Substitutions in a minibinder against a ribosomal-protein-alanine N-acetyltransferase

The binder covered a mixed surface of its target, a ribosomal-protein-alanine N-acetyltransferase from Gammaproteobacteria: parts of two helices, several strands and the adjoining loops. Polar side chains and backbone groups lay beside a patch of aromatic and aliphatic residues. The 66-residue minibinder met this surface mainly through four strands.

Target sequence: MMNNDDALILRAAHRSEASEIASISRLQIEHGLNWRWTPKRIKTLIADNQTTLVVASMNGVIEGFGSMQFMNTKSHLILLAVQPKSRRCGIGKAIVKWLEKACGDGVVERIWLEVRLSNQVARRFYEAQGYRFVRTIRKYYAKDEAAIVMEKLIKHAN

Starting binder sequence: ERERRRRTHTRRLRDGDTQYRLFVRPDGTQVYVQITPDGRVLPLPPDTPLPPEVQRQAEEFIRELQ

The predicted pose of the binder on its target:
Amino acid sequence: MMNNDDALILRAAHRSEASEIASISRLQIEHGLNWRWTPKRIKTLIADNQTTLVVASMNGVIEGFGSMQFMNTKSHLILLAVQPKSRRCGIGKAIVKWLEKACGDGVVERIWLEVRLSNQVARRFYEAQGYRFVRTIRKYYAKDEAAIVMEKLIKHAN
Amino acid sequence: ERERRRRTHTRRLRDGDTQYRLFVRPDGTQVYVQITPDGRVLPLPPDTPLPPEVQRQAEEFIRELQ
């Protein structure tokens, strides 16, 4: 496993990275919420055949990560986080594109995700990637914060 | 059992530092995505030759689905 000096590297997460990934999730995704993505849960995601977990690293430092769960013809983008100092560098877009490519040509028909109702930055980010609003879910996050469900239809390459 | 055969199934396969994700559709069609050691994601065309170790793992997985 090799990290280049200044290049952004996207790769599957290693089991040994679970604690670092969980810390990023706690601080960047789950701030103000109960910590759901613990090191144990991240290790499970890394090992699970139904999921893939990608890290984006630069100079050996994890700058972001994301995870996709494959569910028949649908896939769930269950996590996406980018370190605050690395936002607006295209890392989030790169992670999403990596995960979308991992869905297999002609297999996954749609990808869905949830974002906090209050998180307009994330909503616009996913809209720019082709995701569209589907519905609101009340009391989805801790402290009864609502979520917005967004979906992207995946075009088959035939 | 019956529901399993009517769903797409997926499994991670490995040959050294190269990873593959295999999807098996309900009709038995196999779709592969290669993940290279440097992290590139390469969907593979249907007739792409696969390493023998990947073929062995795929055959094992397919037997498990039956």

All structures and effects described here came from computer prediction, and none was confirmed by experiment. Each candidate was made from, and compared with, the best design so far, called the template. Substitutions always refer to the binder.

1. After V41D, the predicted affinity for the target was far lower. Val41, in the binder's fourth strand, had rested against Trp98, Lys101 and Ala102 on a target helix. The aspartate variant could not be placed reliably, probably because a carboxylate is costly to bury against a largely nonpolar surface, even near a lysine.

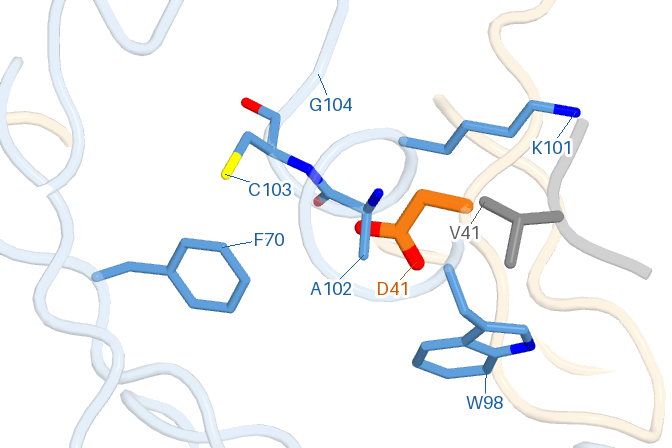
V41D on the template's pose near target Trp98, Lys101 and Ala102, with the old side chain gray, the new one orange and target residues blue. The close-ups each come from a single predicted structure, whose polar contacts are dashed; some don't hold up in repeat predictions, and the text doesn't count them.

2. In the P43G variant, the modelled bond with the target was much weaker than in the template. Pro43 had only grazed target Lys101, yet without it no dependable binding position emerged. So small a contact did not explain the loss; glycine may have loosened a backbone that proline had restrained.

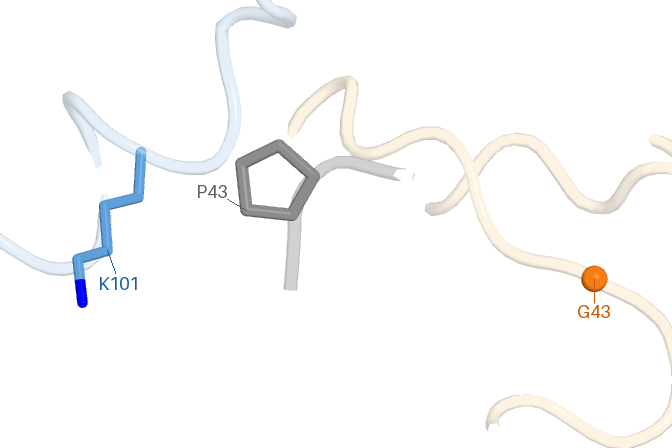
P43G on the template's pose, beside target Lys101.

3. The V41I variant gained a great deal of predicted affinity. Isoleucine met the same target residues as valine, Trp98, Lys101 and Ala102, and its extra carbon may have filled the space better. Elsewhere, binder Arg12 paired its backbone with target Asn49 and binder Phe23 reached target Val108, while binder Thr8 and Arg21 lost hydrogen bonds to target Asn72 and Thr51, respectively. This candidate became the template.

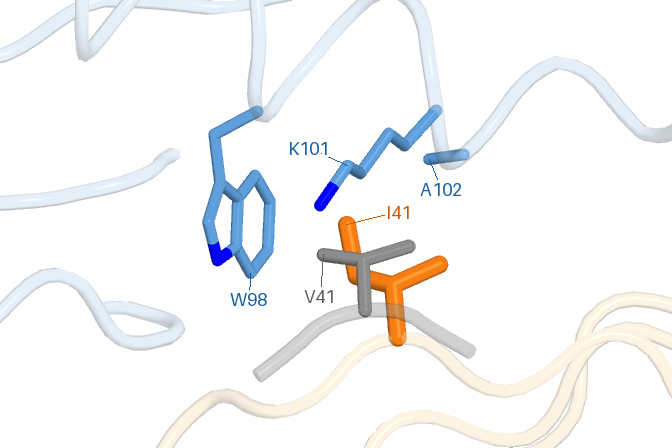
V41I with target Trp98, Lys101 and Ala102.

4. With R25L and I41D in place, predicted binding was far weaker than for the template, and the complex was left uncertain. Leucine could not replace the hydrogen bond from Arg25, in the second strand, to the backbone of target Gly106. Aspartate again put a charge by target Trp98 and Ala102. It had been damaging alone, so the effect of R25L remained unknown.

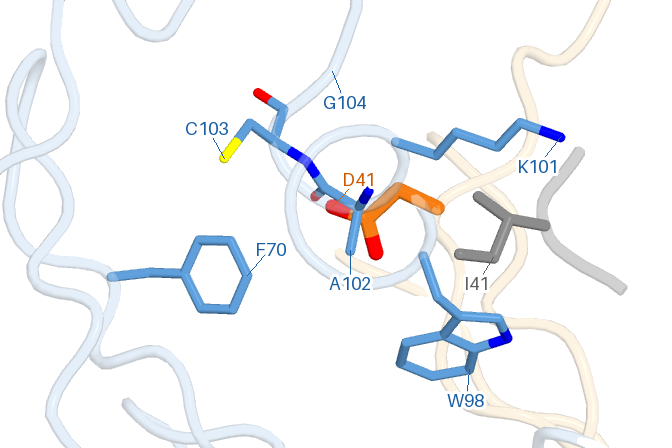
I41D on the template's pose, near target Trp98, Lys101 and Ala102.

5. Modelling suggested that, upon D38E, the binder lost much of its affinity. Asp38 sat in a loop at the fringe of target Leu10 and Arg11. The longer glutamate kept the charge and brushed those residues and Ile9 as well. These faint contacts did not account for the drop.

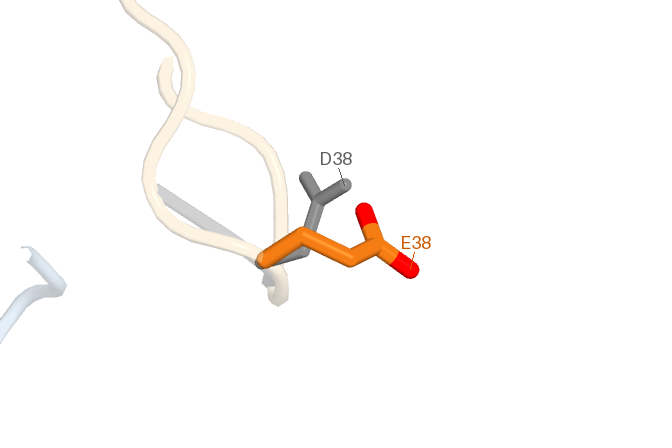
D38E, with no target residue close enough to be drawn.

6. After R7N and F23R, the computed affinity was far lower, and no reliable arrangement was found. Arg7, in a loop, had made only glancing contact with target Asn72. Phe23, in the second strand, had nestled among target Phe70, Cys103, Val107 and Val108. A charge in that nonpolar cluster was the likelier cause, although neither substitution was tested alone.

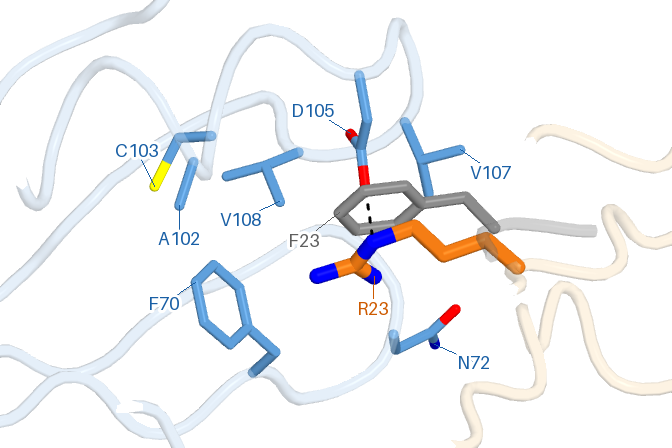
F23R among target Phe70, Cys103, Val107 and Val108.

7. In the R14H variant, the predicted bond with the target was much weaker than in the template. Arg14, in the first strand, had just reached target Ala47 and Asn49, whereas the shorter histidine made no lasting contact. Binder Arg12 also lost its backbone pairing with Asn49, and Phe23 left target Val108, although the hydrogen bonds lost with V41I returned. Arginine's reach may have helped to seat this edge of the binder.

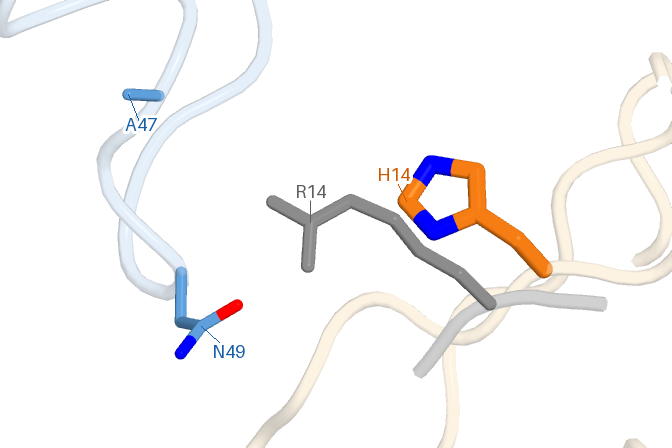
R14H beside target Ala47 and Asn49.

8. The G39S variant lost much of its predicted affinity and had no trustworthy position on the target. Gly39, in the fourth strand, had hydrogen-bonded through its backbone to target Trp98. Even a small side chain may have crowded that approach or disfavored a backbone shape open to glycine.

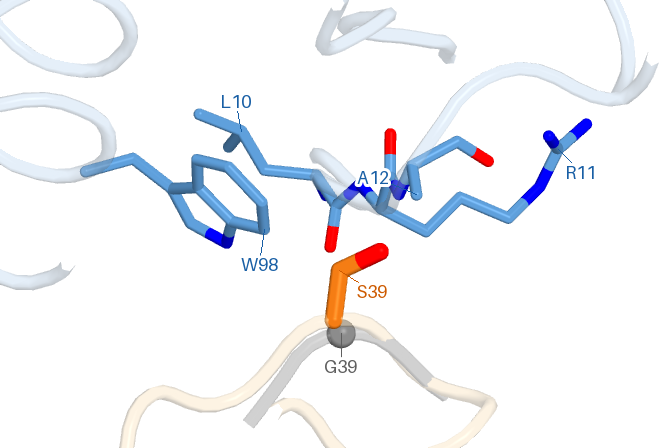
G39S on the template's pose, near target Leu10, Arg11, Ala12 and Trp98.

9. With R12L in place, predicted binding was stronger than for the template. Arg12, in the first strand, had hydrogen-bonded to the backbone of target Ile46, Ala47, Asp48 and Thr51. Leucine gave up those bonds but kept the backbone pairing and packing with target Asn49, while binder Arg21 gained hydrogen bonds to the target's Thr51 backbone and Thr52. Arg12's side-chain bonds were apparently dispensable, perhaps because they barely repaid the cost of shedding water. R12L joined V41I in the template.

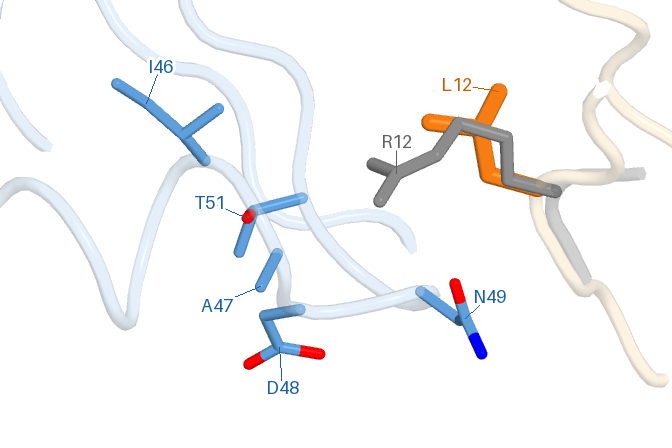
R12L with target Ile46, Ala47, Asp48, Asn49 and Thr51.

10. Modelling suggested that, upon L12N, the binder lost much of its affinity. Asparagine kept leucine's contacts with target Asn49 and added a hydrogen bond to the target's Thr51 backbone. However, binder Arg21 lost its bonds to the backbone of Asn49 and Thr51, and binder Arg14 lost its bond to Asn49. The short amide may have disrupted its neighbors' network in a way that neither leucine nor the longer arginine had.

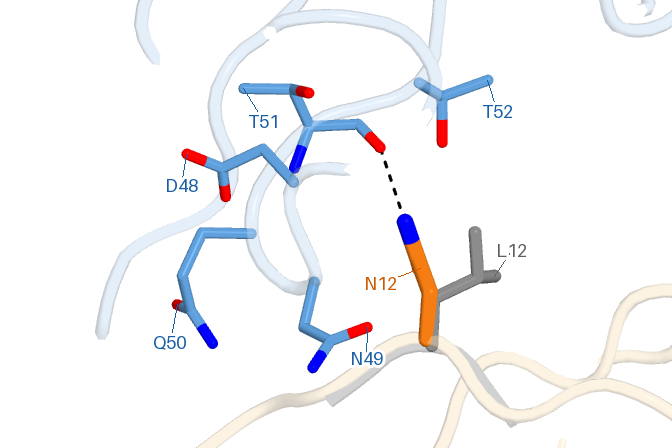
L12N with target Asn49, Gln50, Thr51 and Thr52.

11. After R7K, the predicted affinity was about the same. Arg7 had leaned on target Asn72 in this template, and lysine only skimmed it, while binder Thr10 gained contact with target Met71. This loop position seemed to accept either long, positive side chain. The substitution was not kept.

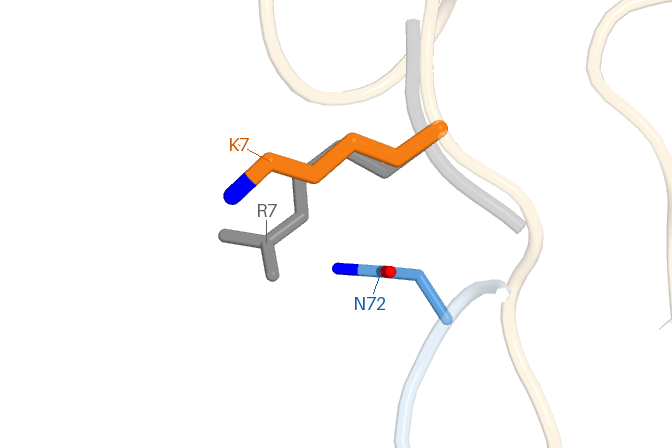
R7K beside target Asn72.

12. In the variant with R14L and R25E, the modelled bond was far weaker than in the template, and the binder's placement was doubtful. Arg14 had hydrogen-bonded to target Asn49 and the Ile46 backbone, and Arg25 to the target's Gly106 backbone. Neither new side chain could donate such bonds, and glutamate may have been repelled by target Asp105. Their separate effects were unresolved.

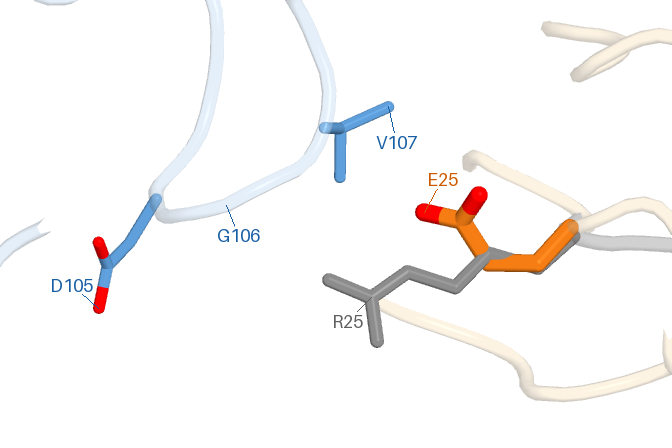
R25E on the template's pose, near target Asp105, Gly106 and Val107.

13. The I41Y variant lost a great deal of predicted affinity and yielded no credible complex. Isoleucine had fitted against target Trp98, Lys101 and Ala102, where tyrosine's ring was probably too large. Together with the aspartate result, this suggested a site for compact, nonpolar side chains.

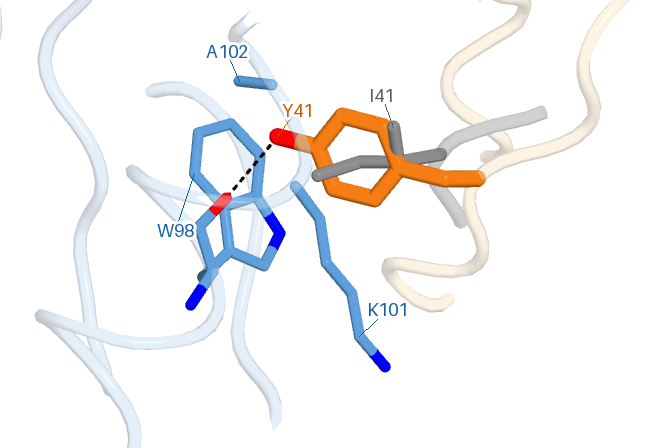
I41Y with target Trp98, Lys101 and Ala102.

14. With D38E in place, now alongside Leu12, predicted binding was about the same as for the template. Glutamate again added a faint contact with target Ile9 to those with Leu10 and Arg11, and binder Arg14 lost its hydrogen bond to target Asn49. The contacts did not show why this substitution had been so costly on the earlier template. It was not kept.

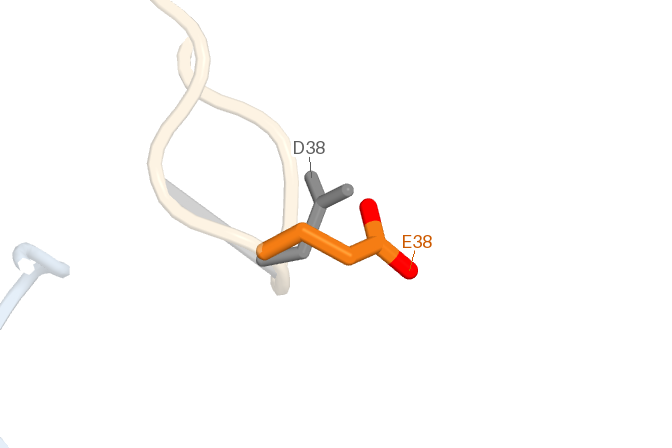
D38E, with no target residue near enough to appear.

15. Modelling suggested that, upon L12K and F23M, the binder lost much of its affinity and could no longer be positioned with confidence. Lysine replaced the leucine against target Asn49, and flexible methionine replaced the ring among target Phe70, Cys103, Val107 and Val108. Arginine had been tolerated at position 12, so charge alone was an unlikely explanation. Losing the ring may have mattered, but this was not isolated.

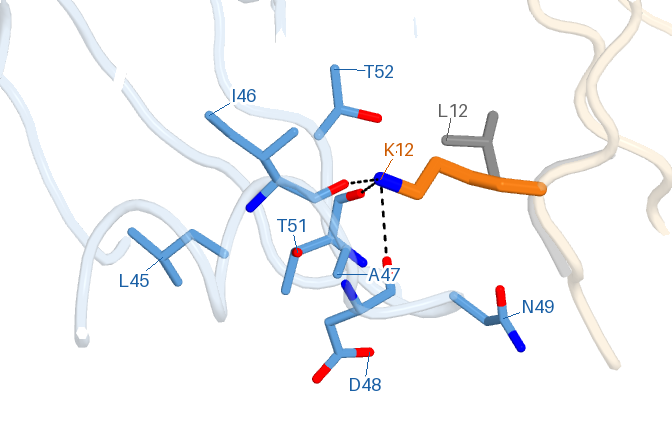
L12K near target Ile46, Asn49, Thr51 and Thr52.

16. After D38W, the computed affinity was lower. Tryptophan, like aspartate, only brushed target Leu10 and Arg11, so its bulk added no real packing. Meanwhile binder Leu12 lost its pairing and packing with target Asn49, and binder Thr10 left target Phe70. The large ring may have shifted the binder on the target.

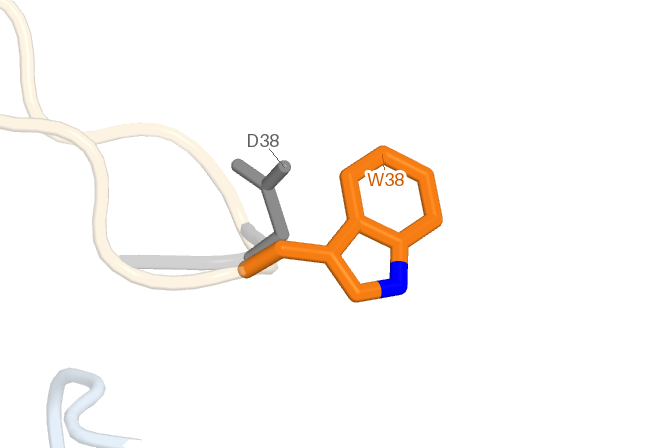
D38W, with no target residue within drawing range.

17. In the variant with T10N and I41V, the predicted bond was stronger than in the template. In the first strand, Asn10 kept threonine's backbone hydrogen bond to target Gln50 and its packing against target Phe70, and its amide added hydrogen bonds to Gln50 and the Phe70 backbone. Val41 touched the same target residues as isoleucine. The new bonds offered a plausible explanation, but neither substitution was tried alone on this template. Both were carried forward.

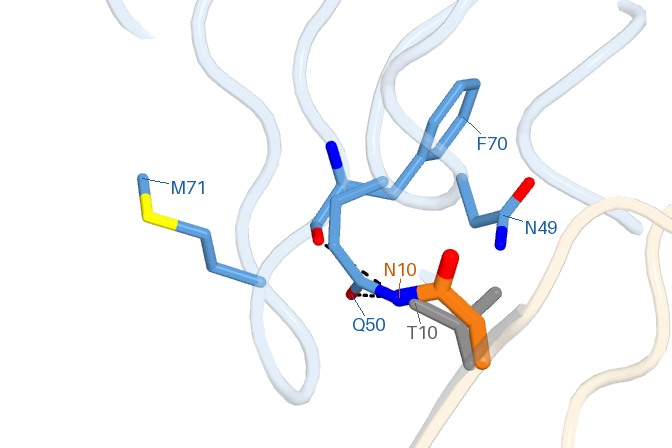
T10N with target Asn49, Gln50, Phe70 and Met71.

18. The T8S variant lost predicted affinity. Thr8, in a loop, had lain against target Asn72 and hydrogen-bonded to it through its backbone. Serine instead bonded to the target's Phe70 backbone and touched Met71. Binder His9 took up a bond to Asn72, but Arg7 lost its packing there. Threonine's methyl group may have helped hold the loop in its more favorable position.

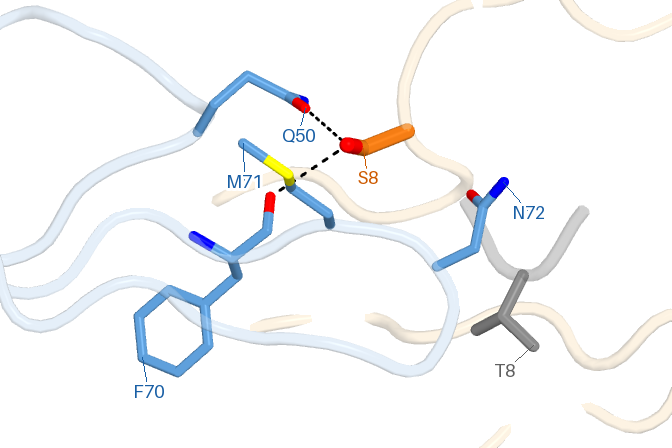
T8S near target Phe70, Met71 and Asn72, with the old binder laid onto the new pose.

19. With R11F and G39V in place, predicted binding was far weaker than for the template. Phe11, in the first strand, lay against target Asn49 as arginine had. Val39 lost glycine's backbone bond to target Trp98 and took over the contacts with Trp98, Lys101 and Ala102 from binder Val41. This displacement suggested, as G39S had, little room for a side chain, although R11F may also have contributed.

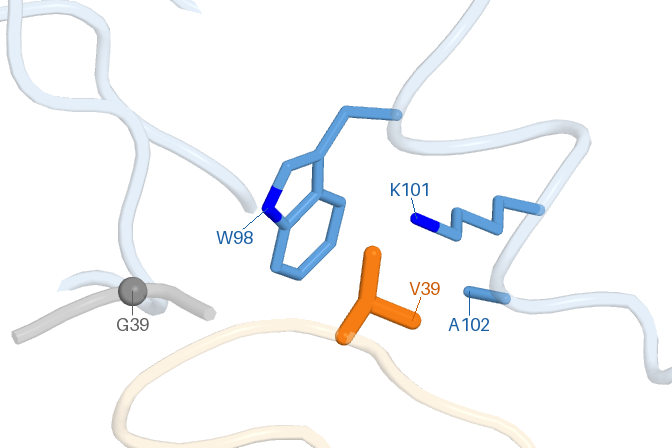
G39V near target Trp98, Lys101 and Ala102, with the old binder laid onto the new pose.

The best design was candidate 17. It differed from the start by T10N and R12L, position 41 having returned to valine. Its predicted binding was far stronger than that of the starting binder, and its interface was modelled with confidence.

Final binder sequence: ERERRRRTHNRLLRDGDTQYRLFVRPDGTQVYVQITPDGRVLPLPPDTPLPPEVQRQAEEFIRELQ

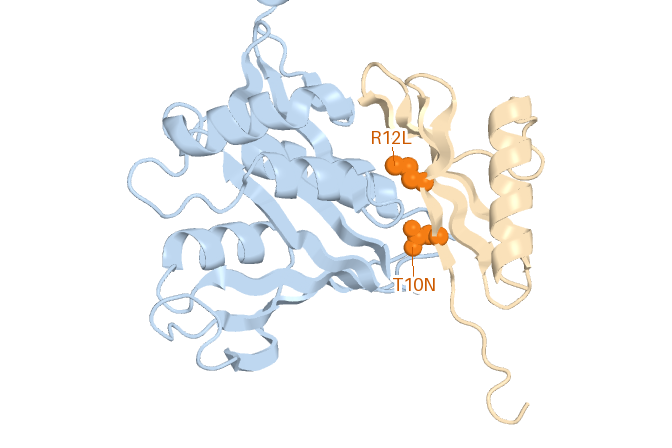
The final complex, with the target pale blue, the binder pale orange and side chains that differ from the start as orange spheres.

On the nonpolar part of this target, the predictions favored valine or isoleucine at binder position 41 against Trp98, Lys101 and Ala102, with Gly39 bonding through its backbone to Trp98 and Pro43 retained nearby. Binder Phe23 occupied the cluster of target Phe70, Cys103, Val107 and Val108, and Arg25 bonded to target Gly106, although both were only ever changed in paired substitutions.

On the polar part, the predictions favored Leu12 against target Asn49, with the long donors Arg14 and Arg21 reaching the surrounding backbone. The best design also had Asn10 bonded to target Gln50 and Phe70, and Thr8 against target Asn72. They disfavored aspartate or tyrosine at binder position 41, a side chain at 39, asparagine at 12, histidine at 14, serine at 8 and tryptophan at 38. A new hydrogen bond was no guarantee of higher predicted affinity when neighboring contacts were lost with it.